# Editing a nanobody against an enterobacterial sensor kinase

The target is a two-component sensor kinase/response regulator from Enterobacteriaceae, and the sequence used here may cover just one of its domains. The binder is a nanobody (VHH) of 117 residues.

Target sequence: MTPEVNEIVVNPNATLDWQLALRQAAGKTDLARDMLQMLLDFLPEVRNKVEEQLVGENPEGLVDLIHKLHGSCGYSGVPRMKNLCQLIEQQLRSGTKEEDLEPELLELLDEMDNVAREASKILGNGRLVE

Starting nanobody: QVQLQESGGGLVQPGGSLRLSCAASGSTSSVDLYGWYRQAPGKQRELVAAILTEDVTMYADSVKGRFTISRDNAKNTVYLQMNSLKPEDTAVYYCTALVLAADPQYWGQGTQVTVSS

The site is mostly helical. It includes the target's Q24 and A25, a loop from A26 to K28, a stretch carrying L31, D34, M35, M38, D41 and F42, and another carrying H67, K68, S72 and Y75. Numbering is sequential along each chain, with no antibody scheme applied.

All structures and binding changes here were computed, and none was measured in the lab. A script chose the edits, applying each set to the best design so far, called the reference. Edited residues always belong to the binder.

## 1. D32→N

Due to D32→N, the predicted interaction was reinforced. In CDR1, the aspartate had only grazed the target's Y75, whereas the asparagine packed against it and formed a backbone hydrogen bond with it. The two side chains are similar in size, so a neutral amide probably sits more comfortably beside the aromatic ring than a negative charge does. This variant became the reference.

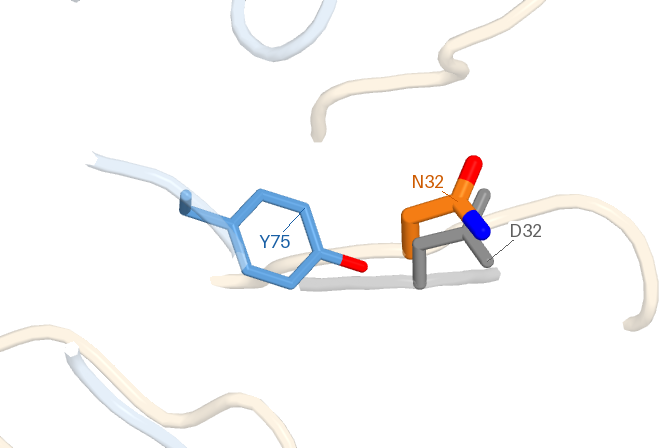
D32→N beside the target's Y75, with the old side chain in gray, the new one in orange and target residues in blue. In every panel, a dashed line is a polar contact in that particular model; some don't hold up in repeat predictions, and the text doesn't count them.

## 2. A50→F, D55→Y and A102→P

Together, A50→F, D55→Y and A102→P seemed to hurt predicted binding badly. The original residues, two in CDR2 and one in CDR3, had lightly brushed the target's M35, H67 and A26, respectively. The variant could not be placed reliably on the target. The new rings may have crowded the interface, or proline may have bent CDR3, but no single cause can be assigned. The edits were dropped.

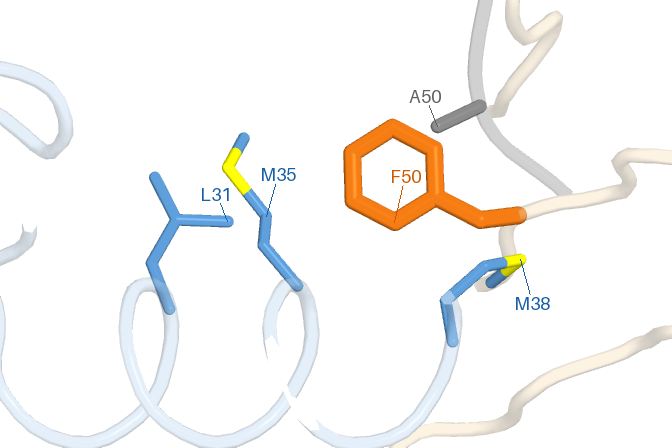
A50→F with the target's L31, M35 and M38.

## 3. T57→A

T57→A, within CDR2, had an essentially neutral influence on predicted binding. Threonine had made marginal contact with the target's K68, and alanine made no consistent contact at all. The threonine side chain apparently contributed little, and the reference stayed as it was.

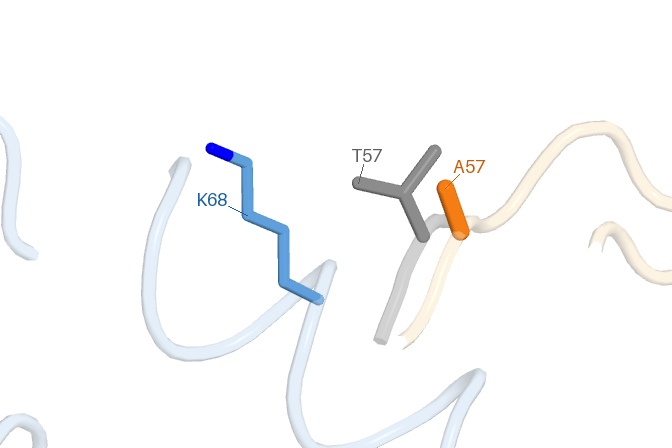
T57→A near the target's K68.

## 4. L33→W and L98→W

Applied together, L33→W and L98→W yielded a much looser predicted binder. L33 in CDR1 had rested on the target's M35, and L98 in CDR3 on A25, A26 and L31. With both tryptophans present, no dependable binding arrangement emerged. At least one of these spaces may be too tight for a double ring. Both leucines stayed.

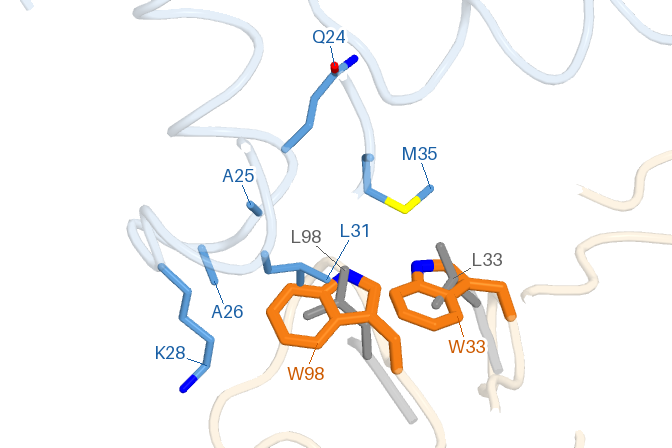
L33→W and L98→W with the target's Q24, A25, A26, K28, L31 and M35.

## 5. L52→V and M58→W

With L52→V and M58→W, the modelled interaction was severely undermined. In CDR2, L52 had leaned on the target's Y75, while M58 lay among M35, M38, L39 and S72. The variant's position on the target was uncertain. Flexible methionine can follow an uneven surface that rigid tryptophan may not fit, though shortening L52 could also have contributed. Neither edit was kept.

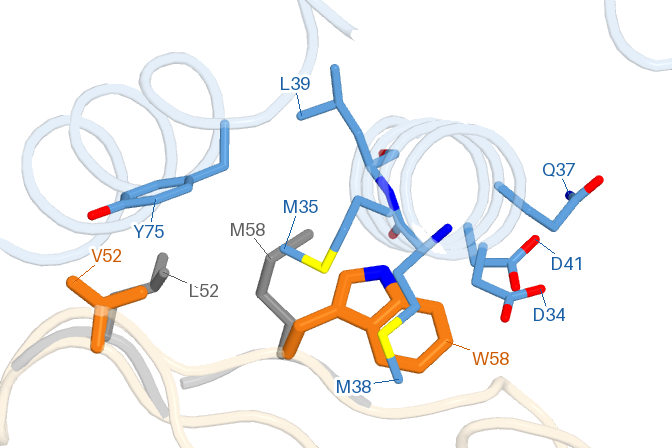
M58→W and L52→V, laid onto the earlier design's pose, with the target's D34, M35, Q37, M38, L39, D41 and Y75.

## 6. T53→P and D103→N

The pair T53→P and D103→N seemed to help predicted binding greatly. In CDR2, proline packed against the target's Y75, where threonine had made no lasting contact. In CDR3, aspartate had skimmed A26 and K28, and asparagine skimmed only A26. Elsewhere, the binder's L33 reached Y75 and its E54 gained a hydrogen bond to H67.

Proline stacks well on aromatic rings and stiffens loops, which could explain these gains, although the edits were not tested separately. Both entered the reference.

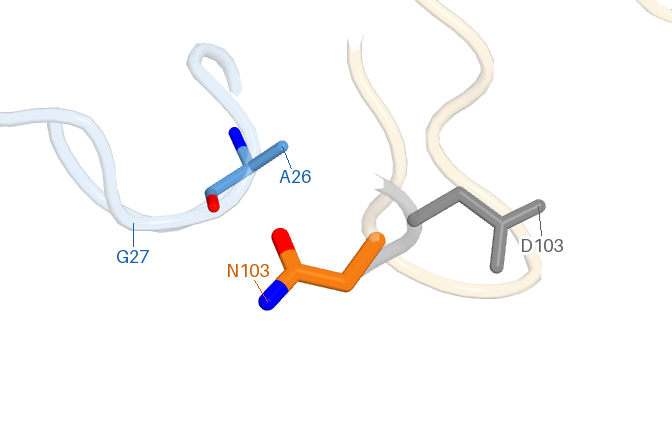
D103→N near the target's A26 and G27.

## 7. Y59→V and L98→V

Y59→V in CDR2 and L98→V in CDR3 had little net influence on predicted binding. Y59 had grazed the target's M38 and D41, while V59 grazed only M38. V98 still met L31 but no longer packed on A25 or A26. The binder's L33 also lost Y75, and its M58 traded L39 for F42.

A smaller hydrophobic residue thus appeared tolerable at 98, at least in this pairing. The reference was unchanged.

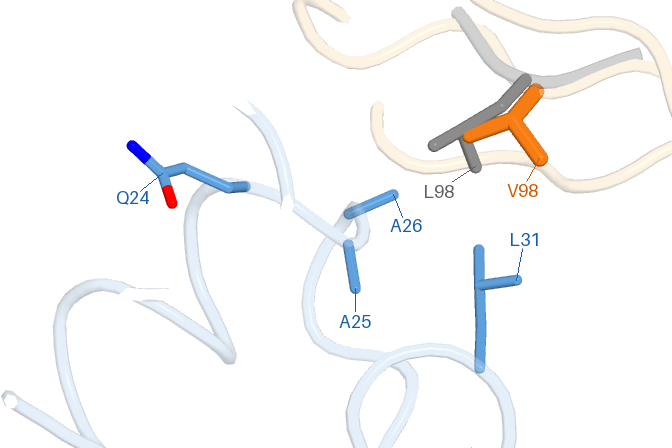
L98→V with the target's Q24, A25, A26 and L31.

## 8. L98→Y and L100→V

Introducing L98→Y and L100→V into CDR3 yielded a far looser predicted binder. Y98 packed against the target's Q24, A25 and A26 and hydrogen-bonded to the backbone of Q24 and A26, but gave up leucine's contact with L31. V100 lost the hold that L100 had on Q24 and A26, and the binder's L33 again left Y75.

The new hydrogen bonds apparently could not make up for the lost hydrophobic packing. Both edits were discarded.

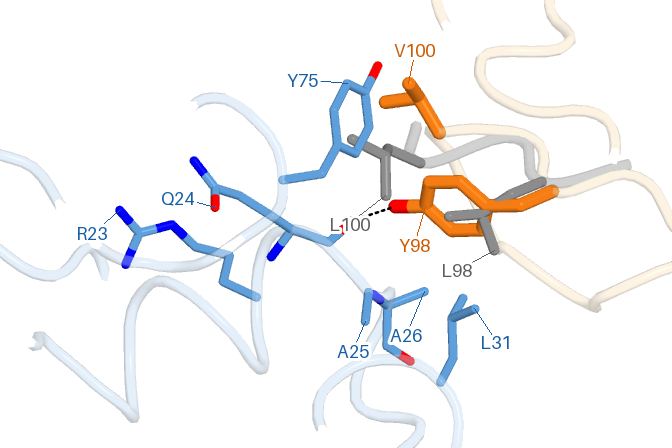
L98→Y and L100→V with the target's R23, Q24, A25, A26, L31 and Y75.

## 9. T57→A, A101→S and P104→E

Due to T57→A, A101→S and P104→E, the predicted interaction was strongly reinforced. A57 now formed a backbone hydrogen bond with the target's K68, which threonine had only brushed. In CDR3, position 101 made no stable contact before or after, and E104 lightly touched A26 and K28, unlike the proline. The binder's M58 gained F42 and K68 but lost L39, its L98 gained Y75, and its V56 lost G71.

T57→A alone had been neutral on an earlier reference, so the gain probably depended on the surrounding edits. Removing proline may have let CDR3 settle, and glutamate could complement the positive charge of K28. All three edits were carried forward.

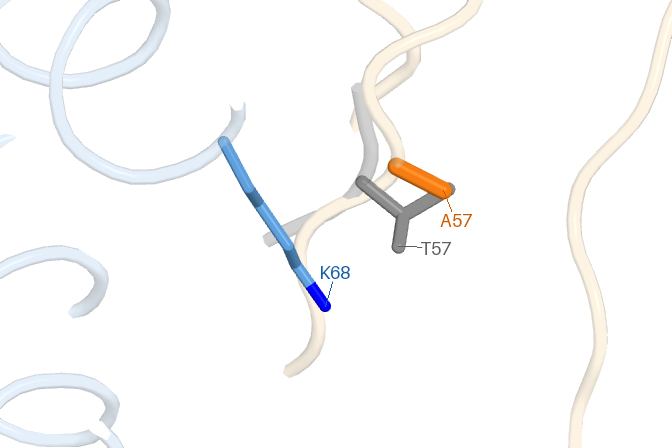
T57→A beside the target's K68.

## 10. L52→V, L100→Y and Q105→S

The combination of L52→V, L100→Y and Q105→S seemed to hurt predicted binding substantially. V52 still packed on the target's Y75, and Y100 kept leucine's partners V5, Q24 and A26. In CDR3, the short S105 only grazed K28, on which glutamine had rested.

Elsewhere, the binder's M58 gained M35, but N32 lost Y75, framework Y37 lost its packing on D34, and A57 lost its bond to K68. These scattered losses suggest that the whole nanobody sat differently. The edits were not kept.

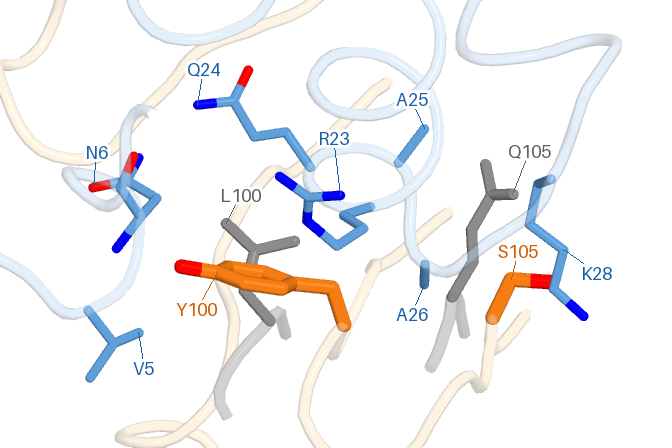
L100→Y and Q105→S with the target's V5, N6, R23, Q24, A25, A26 and K28.

## 11. P53→E, Y59→I and N103→H

P53→E, Y59→I and N103→H were roughly neutral for predicted binding. E53 preserved proline's packing on the target's Y75 and added a hydrogen bond to it. I59, like tyrosine, just reached M38. H103 packed on A26, as asparagine had, and also bonded to its backbone. The binder's N32 gained a backbone hydrogen bond with Y75, while L98 lost A26.

Extra hydrogen bonds brought no clear benefit, perhaps because polar groups must shed water to form them. The reference stood.

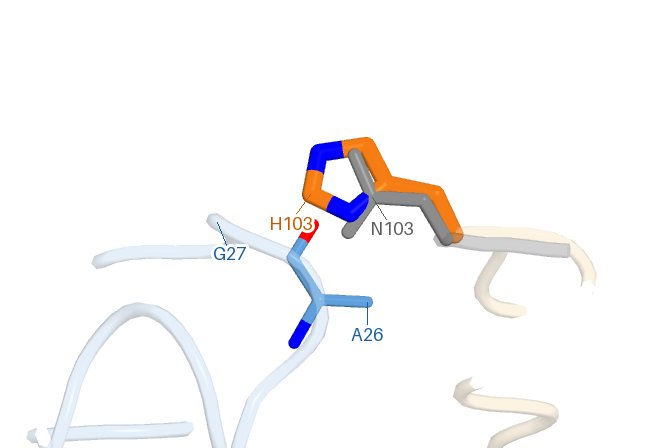
N103→H with the target's A26 and G27.

## 12. P53→T, A102→L and Q105→E

Applied to the reference, P53→T, A102→L and Q105→E yielded a looser predicted binder. Threonine lost proline's contact with the target's Y75, position 102 stayed clear of the target, and E105 only skimmed K28 and L31 where glutamine had packed on K28. The binder's Y37 lost its hydrogen bond and packing with D34. The bond to H67 passed from E54 to D55, and N32 gained a backbone bond with Y75.

The result fits a preference for a residue at 53 that reaches Y75, as proline and glutamate did, though the other edits may share responsibility. None was retained.

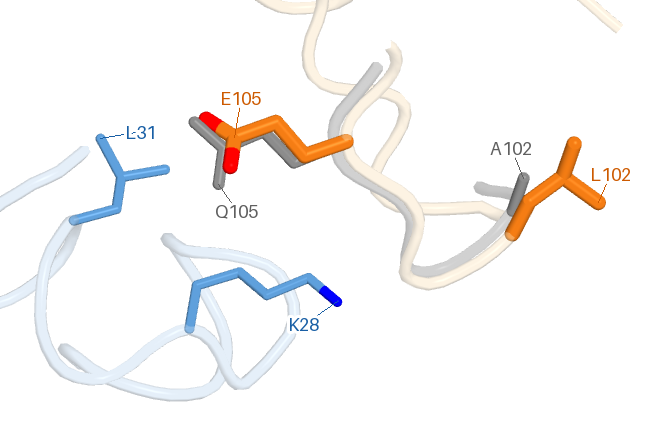
Q105→E and A102→L with the target's K28 and L31.

## 13. A57→F and L98→E

With A57→F and L98→E, the computed interaction was badly undermined. A57 had held a backbone hydrogen bond with the target's K68, and L98 had nestled among A25, A26, L31 and Y75. The variant had no trustworthy placement. Burying a charge in that largely nonpolar patch would be costly, and phenylalanine may have crowded K68. Both edits were dropped.

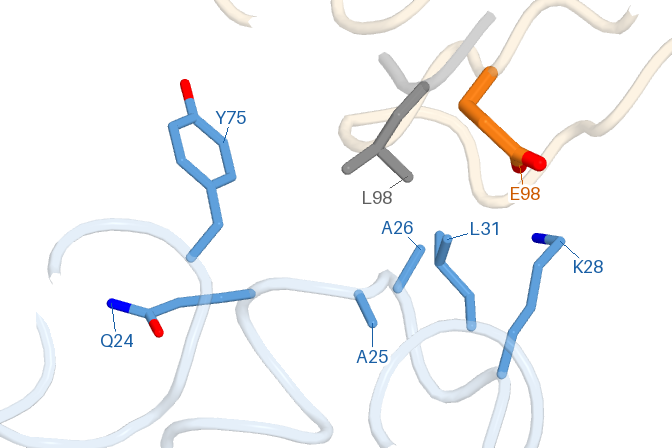
L98→E with the target's Q24, A25, A26, K28, L31 and Y75.

## 14. E54→Y, V56→Y and N103→S

Together, E54→Y, V56→Y and N103→S seemed to hurt predicted binding considerably. In CDR2, Y54 lost glutamate's hydrogen bond to the target's H67 and found no regular partner. Y56 kept valine's contact with K68 while also packing on and bonding to H67. S103 merely brushed A26 and K28, where asparagine had packed on A26, and the binder's L52 gained S72.

With H67 still engaged, the contacts do not readily explain so large a drop. The reference was kept.

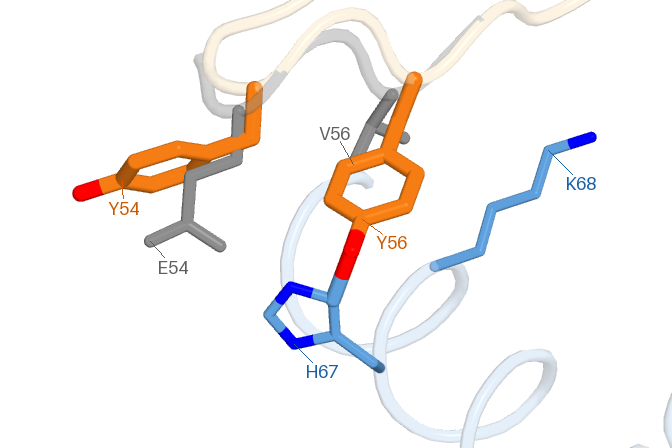
V56→Y and E54→Y with the target's H67 and K68.

## 15. A102→E and Q105→L

A102→E and Q105→L, both in CDR3, had about no influence on predicted binding. Neither residue at 102 engaged the target. L105 retained glutamine's packing on K28 and added L31, suggesting that a nonpolar side chain can also lie along the lysine. The edits were not adopted.

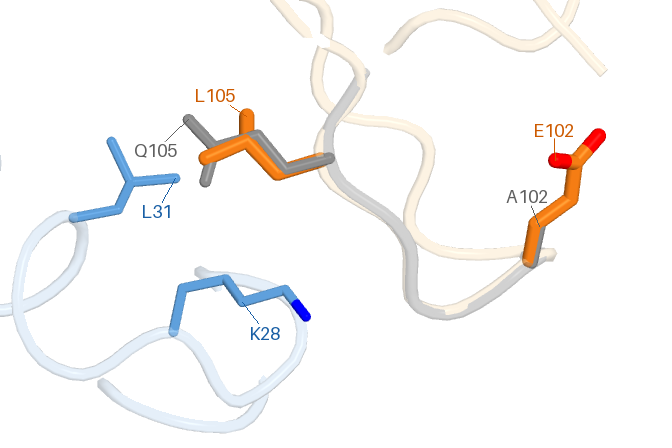
Q105→L and A102→E with the target's K28 and L31.

## What this target wants from a binder

The best design was variant 9, carrying D32→N, T53→P, T57→A, A101→S, D103→N and P104→E. It was predicted to bind far better than the starting nanobody, with a confidently modelled interface.

Final nanobody: QVQLQESGGGLVQPGGSLRLSCAASGSTSSVNLYGWYRQAPGKQRELVAAILPEDVAMYADSVKGRFTISRDNAKNTVYLQMNSLKPEDTAVYYCTALVLSANEQYWGQGTQVTVSS

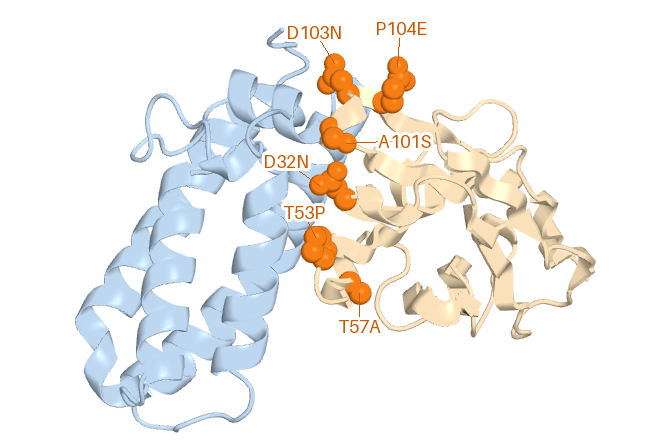
The final complex, with the target in pale blue, the binder in pale orange and side chains that differ from the start as orange spheres.

The predictions favor close packing around the target's Y75, supplied by the binder's N32, L33, L52, P53 and L98. Neutral asparagine beat aspartate at 32, the only gain traced to a single edit. Position 53 appears to need a side chain that reaches the tyrosine.

They also favor medium-sized hydrophobic residues on either side: flexible M58 against the target's M38, F42, K68 and S72, leucine or valine at 98 against L31, and L100 against V5, Q24 and A26. Polar contacts complete the modelled interface, with the binder's E54 bonding to H67, the backbone of the small A57 to K68, Y37 to D34, and K64 to the backbone of D41. Positions 59, 102, 103 and 105 tolerated some substitutions.

The predictions argue against adding bulky aromatics at the interface, since every variant with a new phenylalanine, tyrosine or tryptophan fared much worse. Shortening L52 or L100 and placing a charge at 98 also look risky. All these edits came in combinations, so their individual costs remain uncertain.